# Mutations in a minibinder designed against a phage protein

Target, a phage protein from Enterobacterales (possibly a single domain): MMKYTLNAPYGVTAIQLDNGDEALYLHGECLVLADFHLRDDSVIATGERMAEVLGVPFTFLTLPEPENEEWCWNEVVEALGWGKSMKLGRMVMRPVLECCISHITADDNTLLTELCREKFEGEWIMDTGVGYLIRLDARMHPLMHLKRFGLSRDARWLIAWCMKHADISMIHFSQTGDELEPFTTFDW

Starting minibinder, 68 residues: DEEERSISVESPLKALEVLREEIEEKKKSGSDEESIEVLKQIAFKLAKIFLRNYPKDKDIIKFFIFFF

Structure prediction before any mutation:
């Protein structure tokens, strides 16, 4: 799942303050802050070219310099409502990757069913009715425990890759999930 | 092949190449050091964002290694 800033415009946004300072953002994530007094060239045209090449919208905003002389760019974009309302950040929202249950073996299915019913393991490994949801952030060393329980290498490899290359808290092996192309599937 | 790259990463690589070319143009034209550094920062941050989403793409990795 690609990270994005809540309420920020999709695409490239260029902000120019009336003091000449400029900033560029992509999906609300800062690309650069450009102090007017330290540079001659504007970044606005560069931002527009990036948006065109990336195939995303370009938004250009002009704003007054904040009255607080010790302002920062976070204050500017917070005033636009970006990043939040009520500081709900990652502490409340948890990314979940859903993929097809065909990525686990029949033996994996039997194991996960049994683990879901255990007193302690059932707190982080859950039967959803259409598959299994594993709370990878609720157990220290989740892959070591899954290996000890006997989960297949193929399933552990997929989980490890997702944990390393995506910021996920949970994985759901679901009958309705999509197959992840590079990973093995099983017919059971 | 070019369609496969277009589907996966063509736009990110093109964006990085556009920035590299703009940086080289400004170096040749004698633009001030800070204006060039600003463009480098844009390219650096953009490459990191793309690598976060495409961590094994060897063309983006190659760009990052050779440009930075």
């Amino acid at each position: 799942m690609m990270k994005y800033t809540l309420n920020a415009p999709y695409g490239v946004t260029a902000i120019q303050l009336d003091n000449g300072d400029e900033a560029l953002y992509l999906h609300g994530e800062c690309l650069v802050l450009a102090d007017f007094h330290l540079r001659d060239d504007s970044v606005i045209a560069t931002g527009e070219r990036m948006a065109e090449v990336l195939g995303v919208p370009f938004t250009f905003l002009t704003l007054p310099e904040p009255e607080n002389e010790e302002w920062c760019w976070n204050e500017v974009v917070e005033a636009l409502g970006w990043g939040k309302s009520m500081k709900l950040g990652r502490m409340v929202m948890r990314p979940v990757l859903e993929c097809c249950i065909s990525h686990i073996t029949a033996d994996d299915n039997t194991l996960l069913t049994e683990l879901c019913r255990e007193k302690f393991e059932g707190e982080w490994i859950m039967d959803t009715g259409v598959g299994y949801l594993i709370r990878l952030d609720a157990r220290m060393h989740p892959l070591m425990h899954l290996k000890r329980f006997g989960l297949s290498r193929d399933a552990r490899w997929l989980i490890a890759w997702c944990m390393k290359h995506a910021d996920i808290s949970m994985i759901h092996f679901s009958q309705t999930g999509d197959e992840l192309e590079p990973f093995t599937t099983f017919d059971w | 092949d070019e369609e496969e790259r277009s589907i996966s990463v063509e736009s990110p690589l093109k964006a990085l190449e556009v920035l590299r070319e703009e940086i080289e143009e400004k170096k040749k034209s004698g633009s001030d050091e800070e204006s060039i550094e600003v463009l480098k920062q844009i390219a650096f941050k953009l490459a990191k964002i793309f690598l976060r989403n495409y961590p094994k793409d060897k063309d983006i990795i190659k760009f990052f290694i050779f440009f930075f």

The site combined a target helix carrying T46, R49, M50, V53 and L54, strands carrying L24, L26 and E29 to A34, and nearby loops, including one with D40 and D41. Binder helix 1 lay along the target helix, while helix 2 ran across the strands.

All structures and binding outcomes here are computed predictions, with no affinity measurements behind them. Each variant was made from and compared with the reference, the best design up to that point. Mutations always name binder residues.

## E21D

E21, in helix 1, had no steady contact with the target. Shortening it to aspartate left computed binding about level. D21 also made no lasting contact, so side-chain length probably mattered little here.

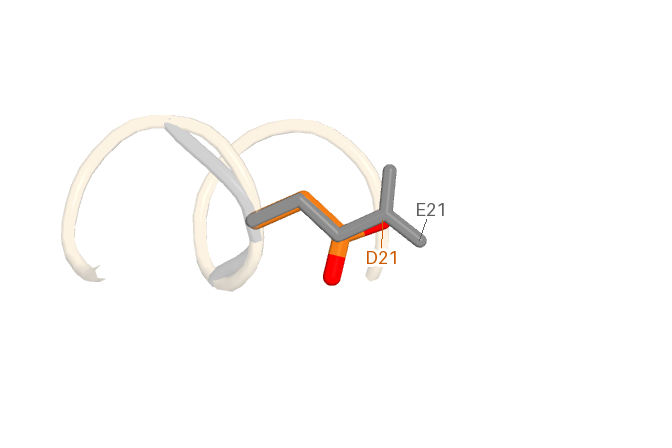
E21D, with no target residue near enough to draw; close-ups show the old side chain in gray, the new one in orange and target residues in blue. Each close-up shows one of several predicted models, with close polar atoms joined by dashes; the discussion ignores those that don't recur across predictions.

## A15W

A15, in helix 1, packed against target L54. Tryptophan in its place was predicted to weaken binding greatly. No reliable pose emerged, so new contacts could not be assigned. The large indole ring probably could not fit where a methyl group had sat between the helices.

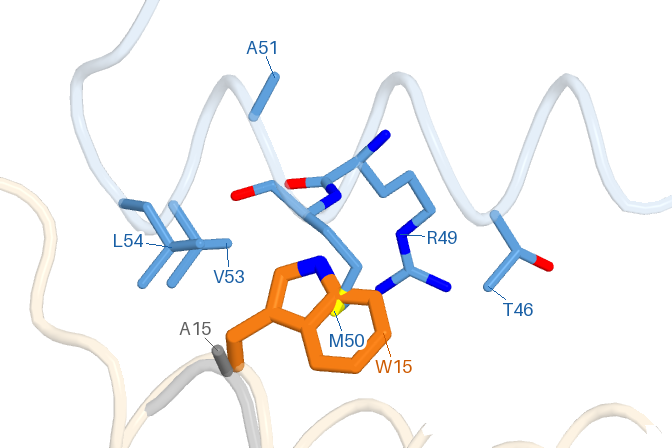
A15W with target T46, R49, M50, V53 and L54.

## K45M

K45, in helix 2, formed a salt bridge with target E29, hydrogen-bonded to the backbone of target C30 and packed on target L31. Computed binding hardly moved with methionine. M45 kept only the L31 contact, suggesting that the polar interactions added little.

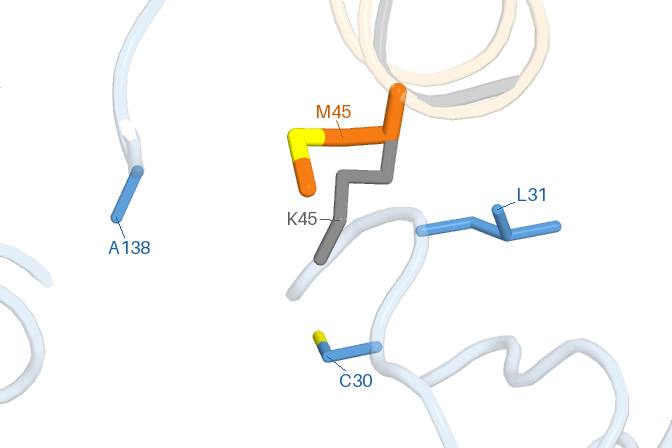
K45M with target C30, L31 and A138.

## R52K

R52, in helix 2, also paired with target E29. Lysine was predicted to neither strengthen nor weaken binding appreciably. K52 lost the salt bridge and only grazed target V92 and R94, so this ion pair too seemed dispensable on its own.

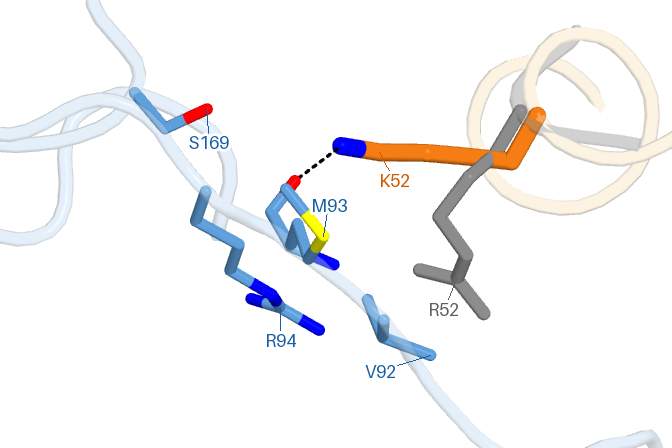
R52K with target V92, M93, R94 and S169.

## I49K

I49, in helix 2, rested on target L26 and E29. With lysine here, computed binding went down. The pose shifted, and K49 still touched L26 but formed a salt bridge with E29, while binder K45 lost its own. Trading one ion pair for another probably did not repay the loss of a branched hydrophobic side chain beside L26.

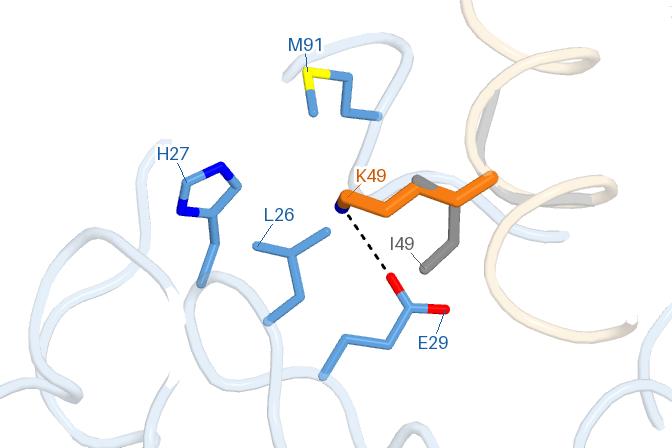
I49K with target L26, H27, E29 and M91.

## N53Y

N53, in helix 2, touched target M2. Tyrosine made no clear difference to predicted binding. Y53 found no steady partner, the pose moved, and binder E22 lost its hydrogen bond to target T46. The M2 contact was probably peripheral.

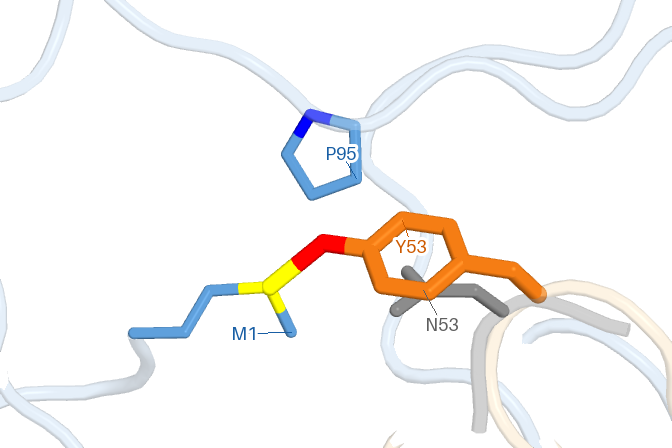
N53Y with target M1 and P95.

## L39Q

L39, in helix 2, packed against target T46. Computed binding stayed about the same with glutamine. In an altered pose, Q39 hydrogen-bonded to T46 while binder E22 ceased to, and other contacts came and went. Threonine offers both a methyl and a hydroxyl group, which may explain why either partner served. The starting design remained the reference.

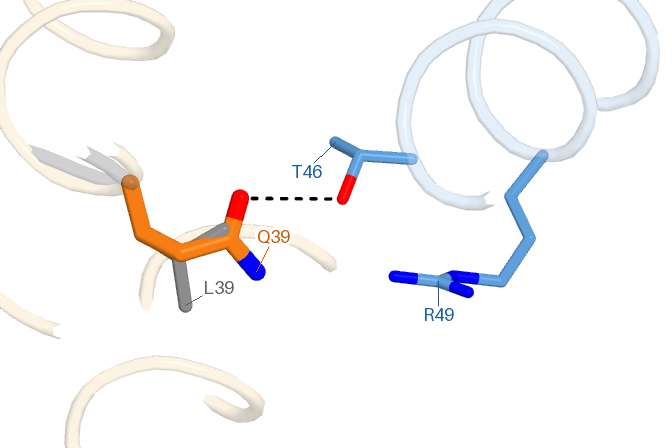
L39Q with target T46 and R49.

## S11R

S11, in helix 1, hydrogen-bonded to the backbone of target V53 and packed on target L54. Arginine was predicted to strengthen binding, and this variant became the reference. R11 made the same contacts, while binder E34 lost its packing on target R39 and binder K45 its bond to target C30. These changes did not explain the gain, although a long, positive side chain may suit the exposed carbonyls at the end of the target helix.

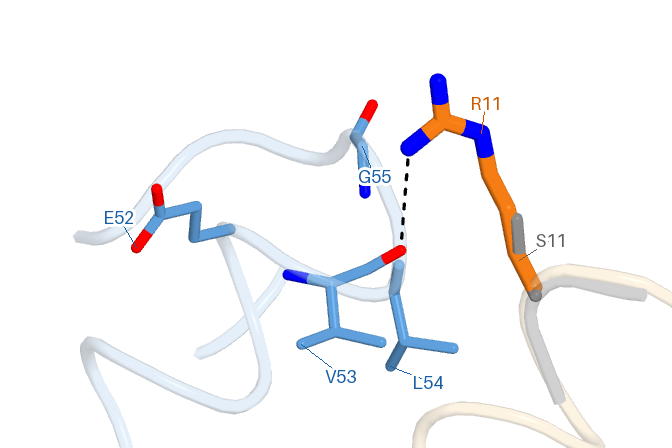
S11R with target E52, V53, L54 and G55.

## V38L

In the S11R reference, V38 of helix 2 packed on target V32. Leucine left predicted binding essentially unchanged. The pose shifted and the larger side chain reached target A34 and V43 as well as V32, so broader hydrophobic contact was apparently not enough to help.

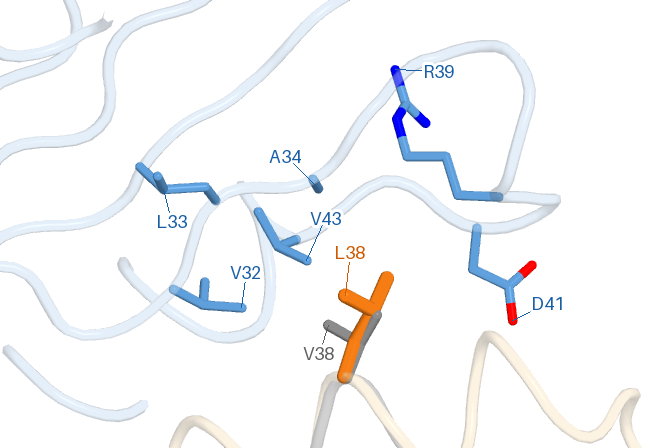
V38L with target V32, L33, A34, R39, D41 and V43.

## F44Y

F44, in helix 2, lay against a target loop at D137, R139 and M140. Computed binding held steady with tyrosine. Y44 kept R139 and M140 but not D137, and its hydroxyl gained no hydrogen bond to the target. The retained ring probably did much the same job.

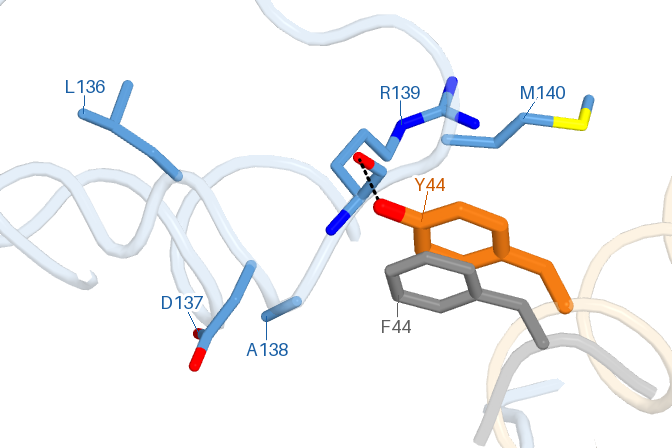
F44Y with target L136 and D137 to M140.

## K45A

In this reference, K45 paired with target E29 and packed on target L31. Trimming it to alanine had little effect on predicted binding. A45 still touched L31 in a shifted pose, though binder V38 lost contact with target V32. As with methionine, the charge appeared unnecessary, and so did the long side chain.

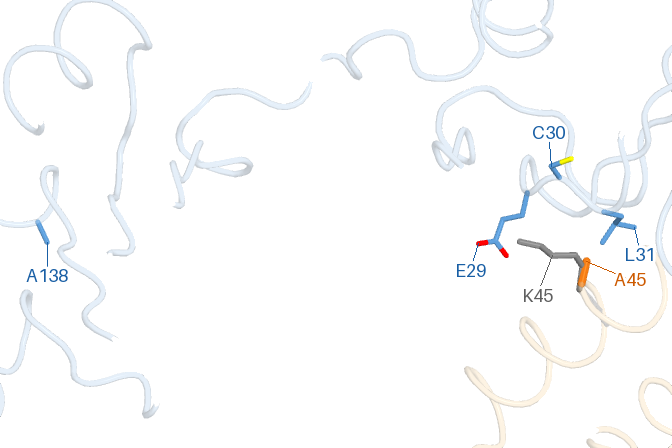
K45A with target E29, C30, L31 and A138.

## P12K

P12, in helix 1, only brushed target L54. The lysine variant was predicted to bind about as well as the reference. K12 was similarly marginal, consistent with a position at the rim. Elsewhere, binder E3 and I7 picked up target Y10 and V56, while binder L46 lost target M50.

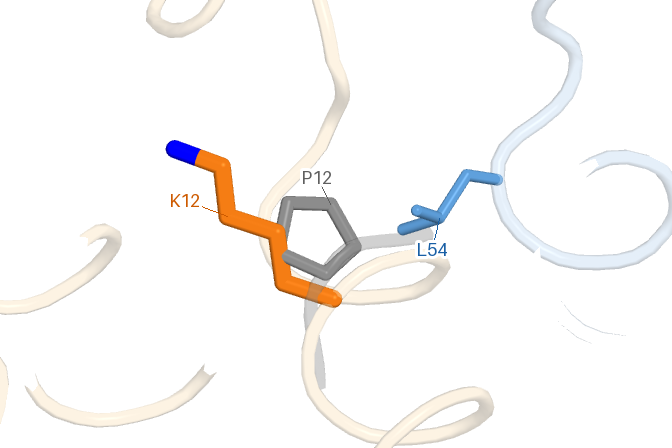
P12K with target L54.

## F44W

F44, the ring on target D137, R139 and M140, was enlarged to tryptophan. Computed binding went neither up nor down to any clear degree. W44 packed on target A138, R139 and M140. Unlike position 15, this position apparently had room for an indole, and all three aromatics served similarly.

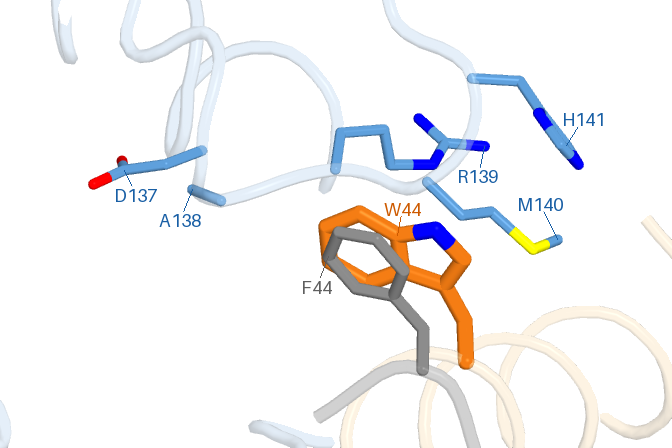
F44W with target D137 to H141.

## L46M

L46, in helix 2, bridged target L31 and M50, linking strand and helix. With methionine, predicted binding was comparable. The pose adjusted, and M46 kept both contacts and added target L54. A flexible side chain of similar size probably filled this hydrophobic patch equally well.

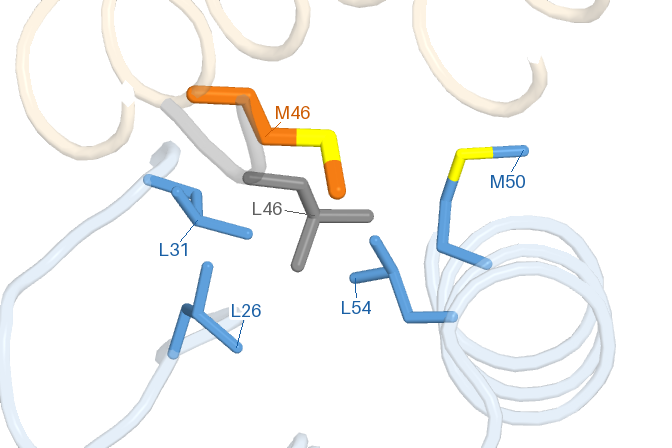
L46M with target L26, L31, M50 and L54.

## E34L

E34, early in helix 2, made only glancing contact with target L38. Leucine brought no appreciable change in computed binding. L34 did pack on that residue, but a hydrophobic contact at the edge of the site seemed to count for little.

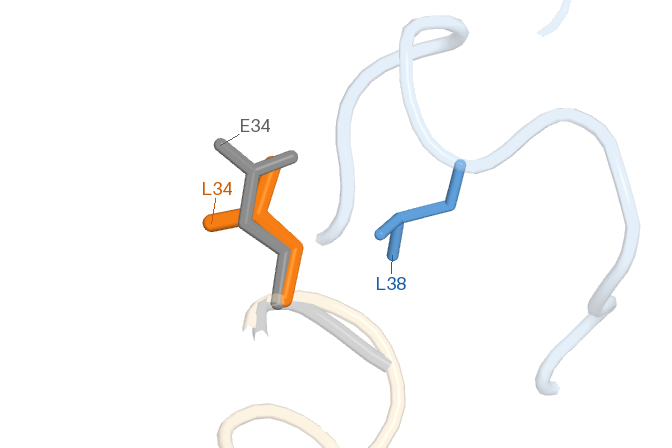
E34L with target L38.

## V38N

V38, which packed on target V32, was replaced by asparagine. Computed binding went up, and the mutation was carried forward with S11R. N38 packed on target V32 and A34. Elsewhere, binder E22 gained packing on target T46, binder S31 hydrogen-bonded to target D41, and binder D32 to the backbone of target D40. Leucine had also reached A34, so that contact alone could not explain the gain. The small polar side chain may instead have let the preceding binder loop settle against the acidic target loop.

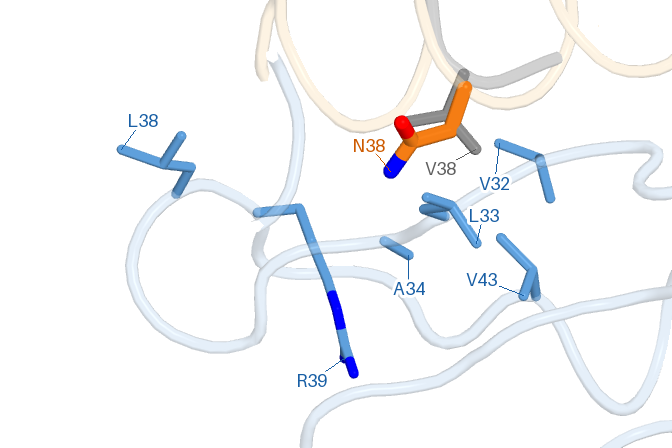
V38N with target V32, L33, A34, L38, R39 and V43.

## The final design

The best design was S11R/V38N. It had a confidently modelled interface and was predicted to bind more strongly than the starting minibinder.

Final sequence: DEEERSISVERPLKALEVLREEIEEKKKSGSDEESIENLKQIAFKLAKIFLRNYPKDKDIIKFFIFFF

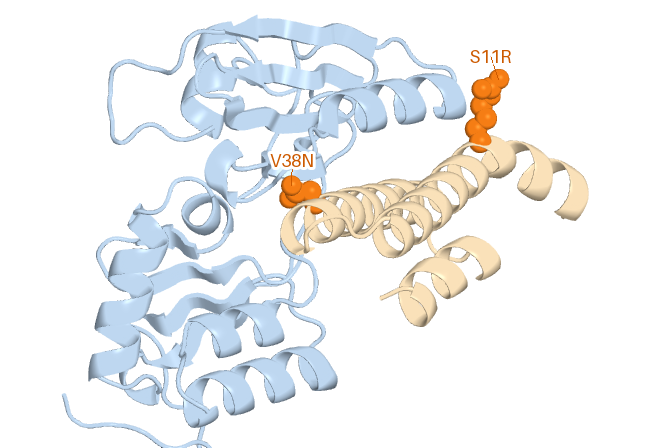
The final complex, with the target in pale blue, the binder in pale orange and side chains that differ from the start as orange spheres.

## What the predictions favor

The modelled interface rested on a hydrophobic core. Binder A15, V18, L19 and F50 covered target M50 and L54, while binder I42, L46 and I49 covered target L24, L26, L31 and V32. The predictions favored alanine over tryptophan at 15, isoleucine over lysine at 49, and either leucine or methionine at 46. The other core positions were not varied.

Around that core, they favored arginine at binder position 11, against target V53 and L54, and asparagine at 38, against target V32 and A34. Binder K26, S31, D32 and S35 made polar contacts with the target's D40–D41 loop, although none was tested by mutation.

Binder position 44 accepted all three aromatics tried, 39 took leucine or glutamine, and either salt bridge to target E29, from 45 or 52, could be lost singly. The substitutions at 12, 21, 34 and 53 mattered little. The predictions argued against bulk at 15 and a positive charge at 49, and gave no reason to add hydrophobic contacts merely because they fit.